# Designing a minibinder against a bacterial thioesterase domain

The target was a thioesterase domain-containing protein from Gammaproteobacteria, and the binder was a 70-residue miniprotein with three helices.

Target sequence: MMFRRQTTLEQLNALSRNTLMEPLGIVFTELGTDFLRATMPVGTRTHQPYGLLHGGASAALAETLGSTAAGLCVGEDEGVVGIEINANHLRGVREGVVTGTARPLHVGRSTQVWEMRIEDAAGELVCISRLTLAVIRRRS

Starting design: MKKMTREEIESYANRVNRIKEKYANSPFGYFSEMSEEDFAEYVDLMEDVLDRIIENNDEDQILEFANLLI

In silico complex, binder last:
Amino acid sequence: MMFRRQTTLEQLNALSRNTLMEPLGIVFTELGTDFLRATMPVGTRTHQPYGLLHGGASAALAETLGSTAAGLCVGEDEGVVGIEINANHLRGVREGVVTGTARPLHVGRSTQVWEMRIEDAAGELVCISRLTLAVIRRRS
Amino acid sequence: MKKMTREEIESYANRVNRIKEKYANSPFGYFSEMSEEDFAEYVDLMEDVLDRIIENNDEDQILEFANLLI
Repeated sequence: MMFRRQTTLEQLNALSRNTLMEPLGIVFTELGTDFLRATMPVGTRTHQPYGLLHGGASAALAETLGSTAAGLCVGEDEGVVGIEINANHLRGVREGVVTGTARPLHVGRSTQVWEMRIEDAAGELVCISRLTLAVIRRRS
Repeated sequence: MKKMTREEIESYANRVNRIKEKYANSPFGYFSEMSEEDFAEYVDLMEDVLDRIIENNDEDQILEFANLLI
């Protein structure tokens, strides 16, 4: 319903080849009616110098989730462009996997705002983020 | 129809920035502390400016506007 484009997780993950998602290990795991979910491993490729999940990696996961979900909410002759993102880093994680979920706060004609909540394996909030995007026209 | 002037774009950005400045003491930005009322105003402003940019088919103004946000 919320999403106007039909797609599958396989298609979403295939479009991620040769992108930042590959080195970070980001994988889309669930596409619901009004949310998108992905995982990212916590390890040496996503660590900051003291062995905690890098805040920049969390921000990249958030941006990926929000931008992808936003793009699914527009027509085939439209696209989205990020305006700004913020992130609050609330808990350190040393290992395992984090799970991010993007949910809409506003889906309008020209503007979308998505909230991303990133949680550790125990379900504790690691990062909360909001992404604002513009809807643009494009030609196929 | 007509492309927004630089002054008009700056006016929108200043209004958005005034909302964001209310939360300037947040270590990571405004979203975790933004009230529902301020969020609604933020959305209204963003819709208004972006509607005008898109109606004028001038996507370069998206970058111009975004570069003015704090």

The starting design laid its second helix across the target's strands and an adjoining loop. Along that helix, F39, V43, M46 and L50 packed against the target, while Y42, E47 and D51 made hydrogen bonds or salt bridges. The first helix, the loop after it and the third helix added contacts around the edges.

All structures and binding outcomes here came from computer prediction, and none was measured. A script chose the mutations, applying each set to the best design so far.

## Trial 1: M4L, F28L, I54N, E59Y

In the binder, M4 had no lasting contact and F28 grazed the target's N86 and N88. I54 lay against the target's S110 and V135, and E59 against its I136. Together, the mutations strengthened the predicted interaction and were kept.

L28 now reached the target's L90. N54 hydrogen-bonded to the target's S110 and V135 backbone, while Y59 rested on its I136. Tyrosine plausibly suits that greasy neighbor better than glutamate, though no single mutation could be credited.

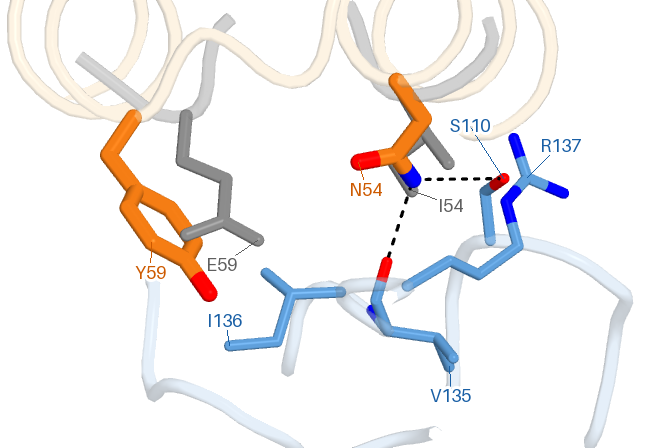
I54N and E59Y near the target's S110, V135, I136 and R137, with old side chains gray, new ones orange and target residues blue. In every panel, a dashed line is a polar contact in that particular model; the text counts only contacts that most of the models share.

## Trial 2: F39Y

F39, on the second helix, sat against the target's L105 and V113. The mutant was predicted to bind far worse than the best design so far and was dropped.

It could not be placed reliably on the target. Tyrosine adds only a hydroxyl, so this hydrophobic patch probably lacks either room or a hydrogen-bonding partner for it.

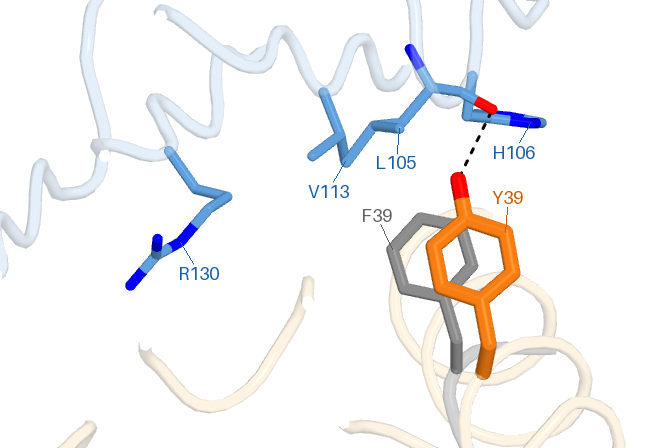
F39Y beside the target's L105, H106, V113 and R130.

## Trial 3: F31L, N54D

The binder's loop residue F31 covered the target's E84, N86 and R130, while N54 bonded to its S110 and V135. Predicted affinity fell, and the pair was discarded.

L31 touched only the target's R130. D54 formed a salt bridge with the target's R137 but gave up asparagine's hydrogen bonds, perhaps because aspartate's side chain cannot donate one. Either mutation could have been responsible.

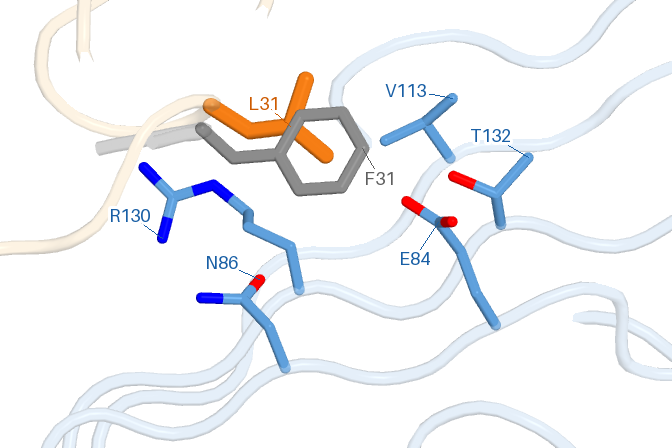
F31L with the target's E84, N86, V113, R130 and T132.

## Trial 4: K20A, F39M, E55I, N56H

K20, on the first helix, formed a salt bridge with the target's E84, and F39 lay on its L105 and V113. The binder's E55 and N56 had no consistent partners. Set against the best design so far, this variant was a much weaker predicted binder and was rejected.

No dependable binding arrangement emerged. Losing the lysine's charge and the phenylalanine's flat ring were both plausible causes.

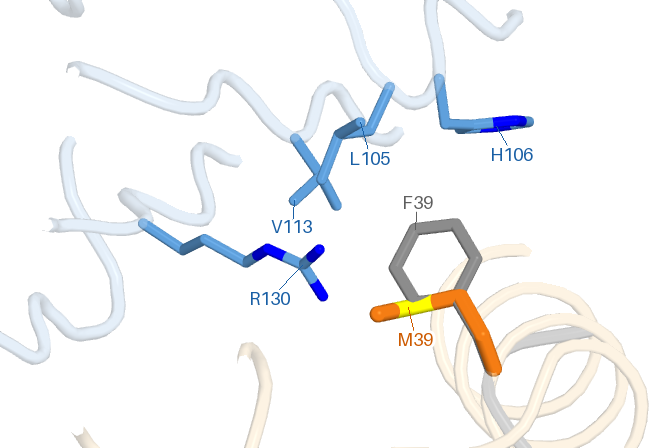
F39M overlaid on the earlier design's pose, near the target's L105, H106, V113 and R130.

## Trial 5: K20R, S32G, L50F, Y59D

The binder's K20 paired with the target's E84, S32 touched its I128, L50 nestled against its S110, T111 and A134, and Y59 covered its I136. The variant showed a loss of predicted affinity and was set aside.

R20 kept the salt bridge and F50 reached the target's I83, but G32 and D59 only skimmed the surface. The binder's Y42 also lost its hydrogen bond to the target's E84. These losses may have outweighed any gain.

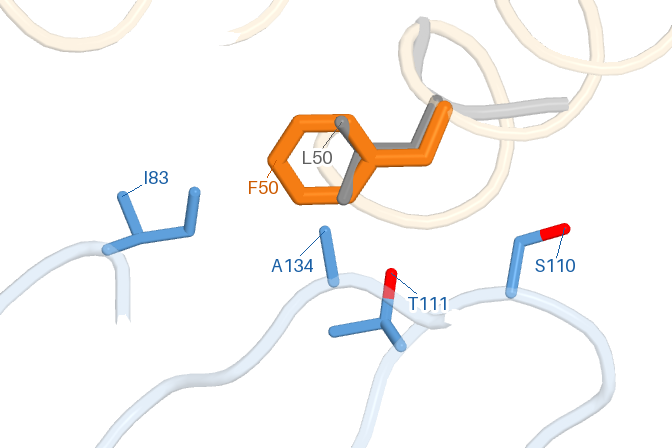
L50F among the target's I83, S110, T111 and A134.

## Trial 6: K20Q, L28F, L50F

Here K20 bridged to the target's E84, L28 touched its L90, and L50 met its S110, T111 and A134. In the model, the combination looked like a downgrade, so it went no further.

Q20 offered the target's E84 only a neutral hydrogen bond. Both phenylalanines touched more of the target, yet the binder's E47 stopped packing against the target's H106. Weaker charge pairing or crowding could explain the result.

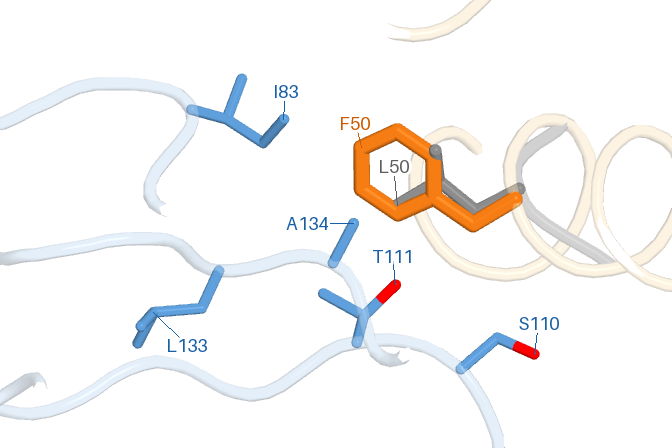
L50F with the target's I83, S110, T111, L133 and A134.

## Trial 7: G29S, S32P, Y42E, E47A

In the binder's loop, G29 brushed the target's N86 and N88, and S32 touched its I128. Y42 hydrogen-bonded to the target's E84 and T132, and E47 to its H106 and the backbone from R109 to T111. These mutations greatly weakened the predicted interaction and were abandoned.

The model found no convincing complex. Y42E would put a negative charge beside the target's acidic E84, and E47A would remove a polar anchor, so either might have sufficed.

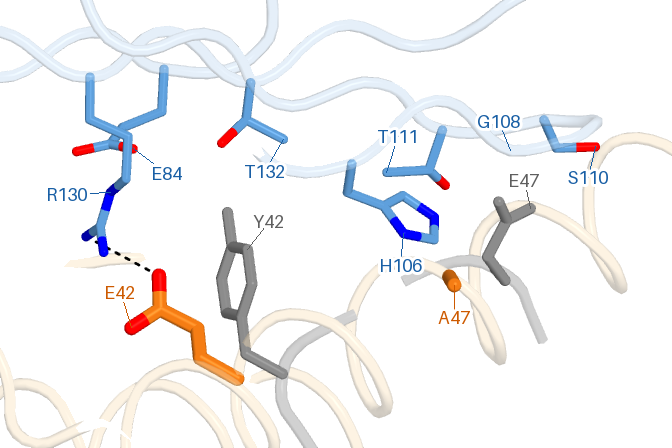
E47A and Y42E near the target's E84, H106, S110, T111 and T132.

## Trial 8: A66V

A66, on the third helix, lay just within reach of the target's I83. The mutant underperformed the best design so far in predicted binding and was not kept.

V66 packed against the target's I83, but the binder's E47 lost a backbone hydrogen bond to the target's T111. The branched side chain may have nudged the binder out of position, and valine also suits helices less well than alanine.

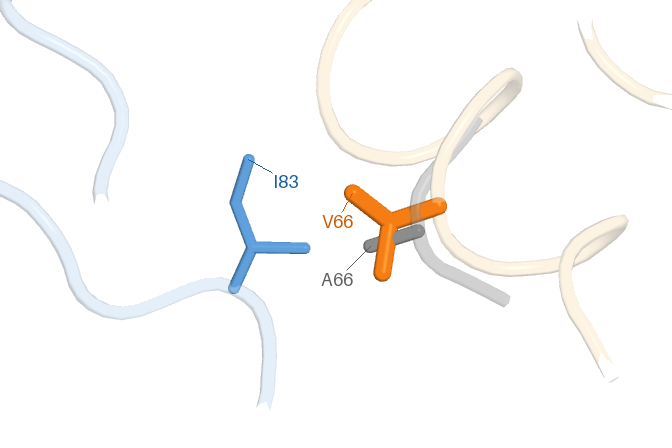
A66V next to the target's I83.

## Trial 9: E47I, D51S

The binder's E47 bonded to the target's H106 and nearby backbone. One helical turn along, D51 paired with the target's R109 and hydrogen-bonded to its S110. Predicted affinity dropped sharply, and both mutations were discarded.

No trustworthy placement was found. Removing both negative charges probably left little to hold the target's polar loop.

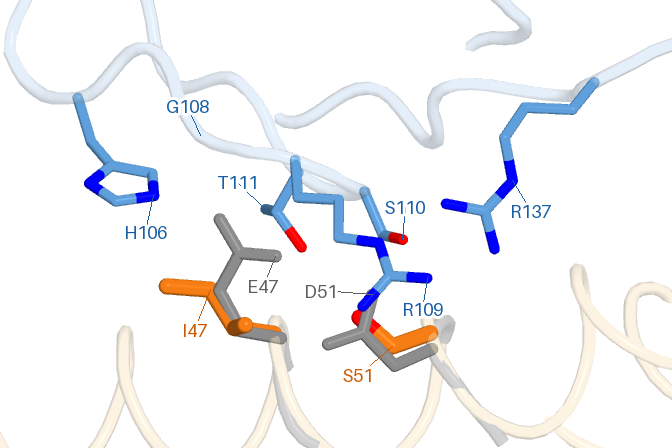
E47I and D51S overlaid on the earlier design's pose, near the target's H106, R109, S110 and T111.

## Trial 10: F31I, E47Y

F31 spanned the target's E84, N86 and R130, and E47 gripped the stretch from its H106 to T111. This variant was a far weaker binder in the prediction and was rejected.

Its position on the target was uncertain. A bulky tyrosine seems unlikely to reproduce glutamate's bonds to the backbone, though F31I may also have contributed.

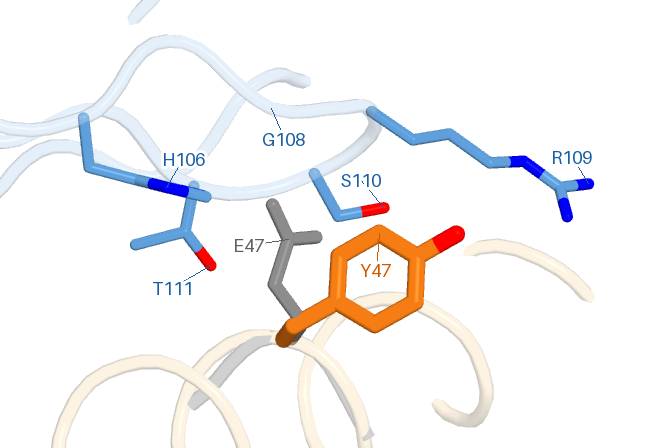
E47Y overlaid on the earlier design's pose, near the target's H106, G108, R109, S110 and T111.

## Trial 11: F31T, E33G

Both mutations fell in the binder's first connecting loop, where F31 lay on the target's E84, N86 and R130 and E33 had no regular partner. Compared with the best design so far, the variant gained predicted affinity and was carried forward.

T31 kept contact with the target's R130, and G33 stayed clear. The binder's P27 and S32 gained hydrogen bonds to the target's N88 and N86, respectively. A smaller side chain and a flexible glycine may together have let the loop settle against this polar surface.

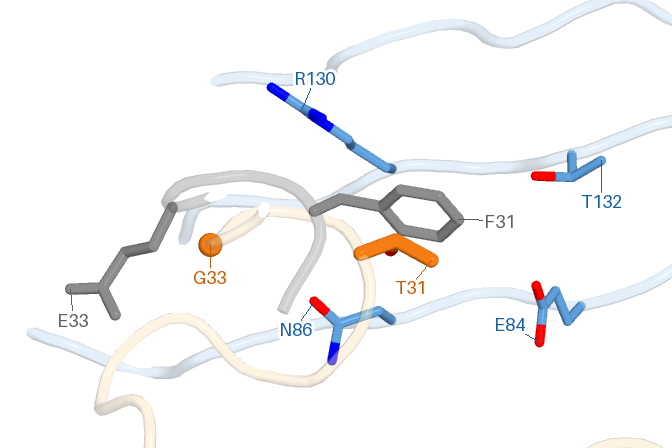
F31T and E33G near the target's E84, N86, R130 and T132.

## Trial 12: E47A

E47 hydrogen-bonded to the target's H106 and to the backbone of its R109 and S110. Checked computationally, alanine looked like a major downgrade and was dropped.

A47 hardly reached the target's S110 and T111, and the binder's M46 and L50 lost contacts there too. With the mutation isolated, the likely lesson was that glutamate helped seat the surrounding helix.

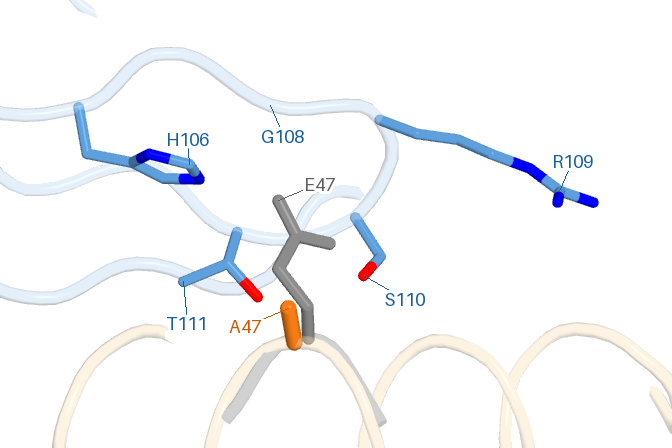
E47A beside the target's H106, G108, R109, S110 and T111.

## Trial 13: E47R

This mutation reversed the charge on E47, the binder's link to the target's H106 and loop backbone. It severely weakened the predicted interaction, so glutamate stayed.

The complex could not be modelled with confidence. Arginine is long and polar, but its side chain cannot accept hydrogen bonds from backbone NH groups. The site apparently needs a carboxylate, which none of the replacements supplied.

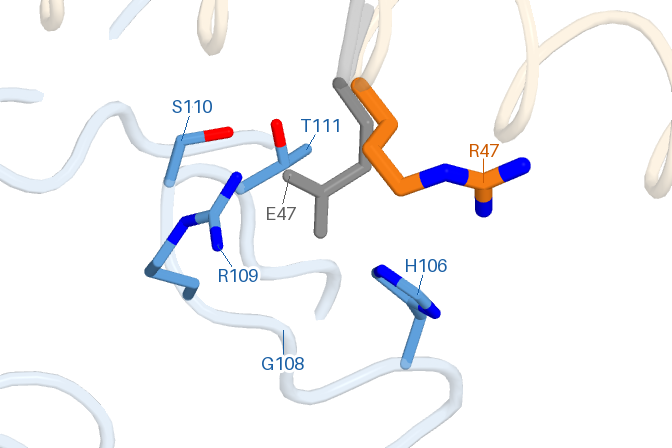
E47R beside the target's H106, G108, R109, S110 and T111.

## Trial 14: N54Y

N54, near the end of the second helix, hydrogen-bonded to the target's S110 and V135 backbone. The mutant outperformed the best design so far in predicted binding and replaced it.

Y54 packed against the target's R109, V135 and R137 and hydrogen-bonded to its E78. The binder's E55 also gained a salt bridge with the target's R109. Tyrosine probably suited this spot because its ring can lie along arginine side chains while its hydroxyl reaches an acid.

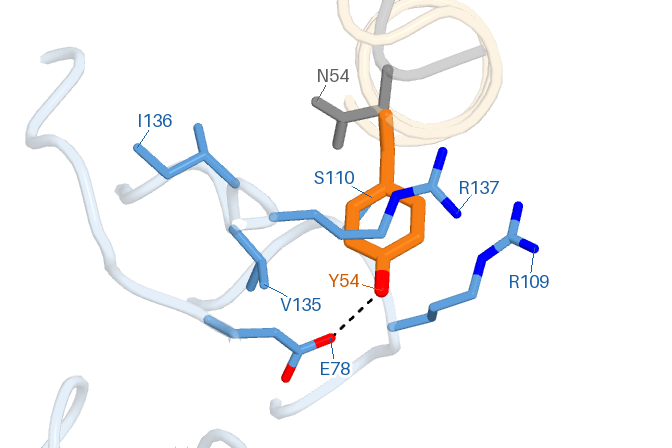
N54Y among the target's E78, R109, S110, V135, I136 and R137.

## Trial 15: K20R, L50E, E55R

The binder's K20 and E55 formed salt bridges with the target's E84 and R109, respectively, while L50 lay against its I83, S110, T111 and A134. Predicted affinity was badly compromised, and the set was discarded.

No credible pose resulted. E50 would bury a charge against a largely nonpolar patch, and R55 would face another arginine. Either could have been decisive.

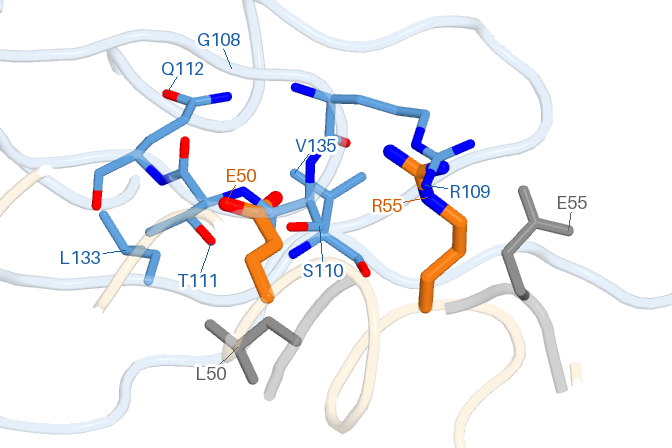
L50E and E55R overlaid on the earlier design's pose, near the target's R109, S110, T111, L133 and V135.

## Trial 16: L50V

L50 filled the space beside the target's I83, S110, T111 and A134. The valine variant was a weaker predicted binder than the best design so far and was not retained.

V50 kept the target's S110 and A134 but no longer reached its I83 or T111. Valine was probably too short. The larger phenylalanine had also appeared only in weaker designs, although always with other mutations.

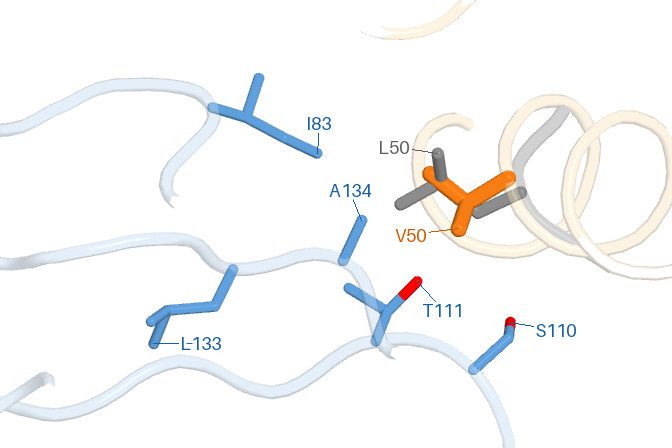
L50V among the target's I83, S110, T111, L133 and A134.

## Trial 17: K2E, Y30M, N67S

The binder's K2 and N67 made no persistent contact, and Y30 only grazed the target's N86. The variant showed a gain in predicted affinity, and all three mutations were kept.

None of the new side chains held on to the target. The binder's S32 gained a backbone hydrogen bond to the target's N86, and E47 again packed against its H106. Any benefit seemed indirect, and the contacts did not reveal its source.

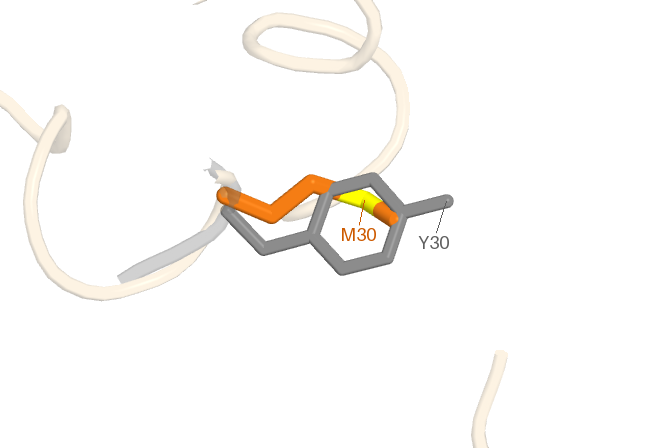
Y30M, with no target residue close enough to be drawn.

## Trial 18: Y54A, N57G

Y54 bonded to the target's E78 and lay against its R109, V135, I136 and R137. The binder's N57 hydrogen-bonded to that same R137. The pair looked like a downgrade in the model and was dropped.

A54 scarcely touched the target's S110, G57 lost contact, and the binder's E55 lost its salt bridge to the target's R109. Trimming both side chains probably loosened this end of the interface.

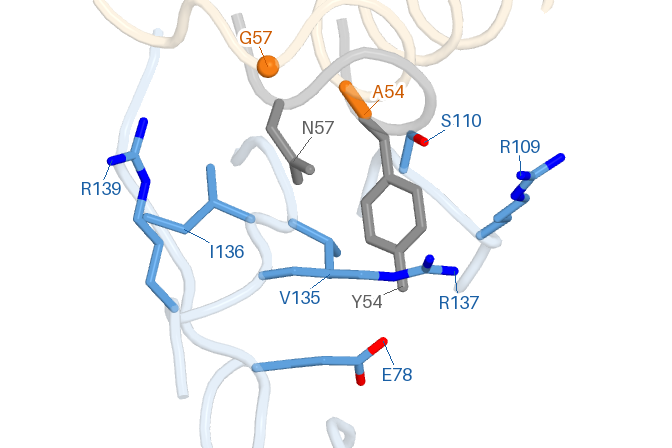
Y54A and N57G near the target's E78, R109, V135, I136 and R137.

## The final design

The best design overall came from trial 17. It differed from the start by K2E, M4L, F28L, Y30M, F31T, E33G, I54Y, E59Y and N67S. It was predicted to bind far better, with a confidently modelled interface.

Final sequence: MEKLTREEIESYANRVNRIKEKYANSPLGMTSGMSEEDFAEYVDLMEDVLDRIYENNDYDQILEFASLLI

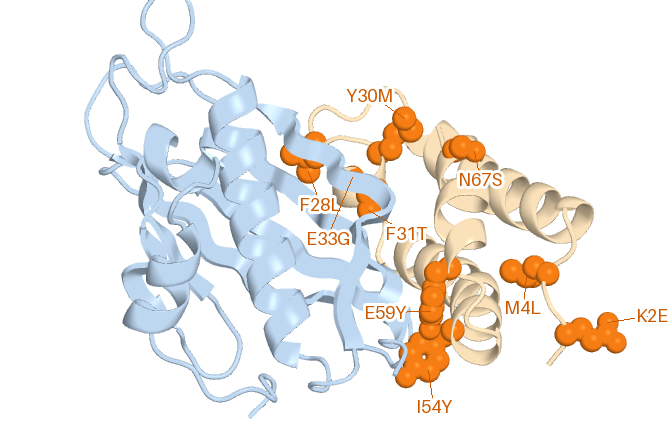
The final complex, with the target pale blue, the binder pale orange and side chains that differ from the start as orange spheres.

## What this target wants

The predictions favored a second helix that matched the target's alternating hydrophobic and polar patches. Single mutations gave the clearest evidence: glutamate at binder position 47 for the target's H106 and adjoining loop, phenylalanine at 39 for its L105 and V113, leucine at 50 for its I83 and A134, and tyrosine at 54 between its E78, R109 and R137.

Support for other positions came only from combined mutations. The favored designs held the target's E84 with K20 and Y42, its R109 with the acidic D51 and E55, and its I136 with Y59. They also brought a loop of small residues, T31, S32 and G33, alongside the target's N86 and R130.

The predictions argued against replacing E47, adding a hydroxyl at binder position 39, shortening 50 or enlarging 66 to valine. Burying a charge or facing like charges together also looked risky. Extra contact alone was a poor guide, since several variants touched new target residues and still had weaker predicted binding.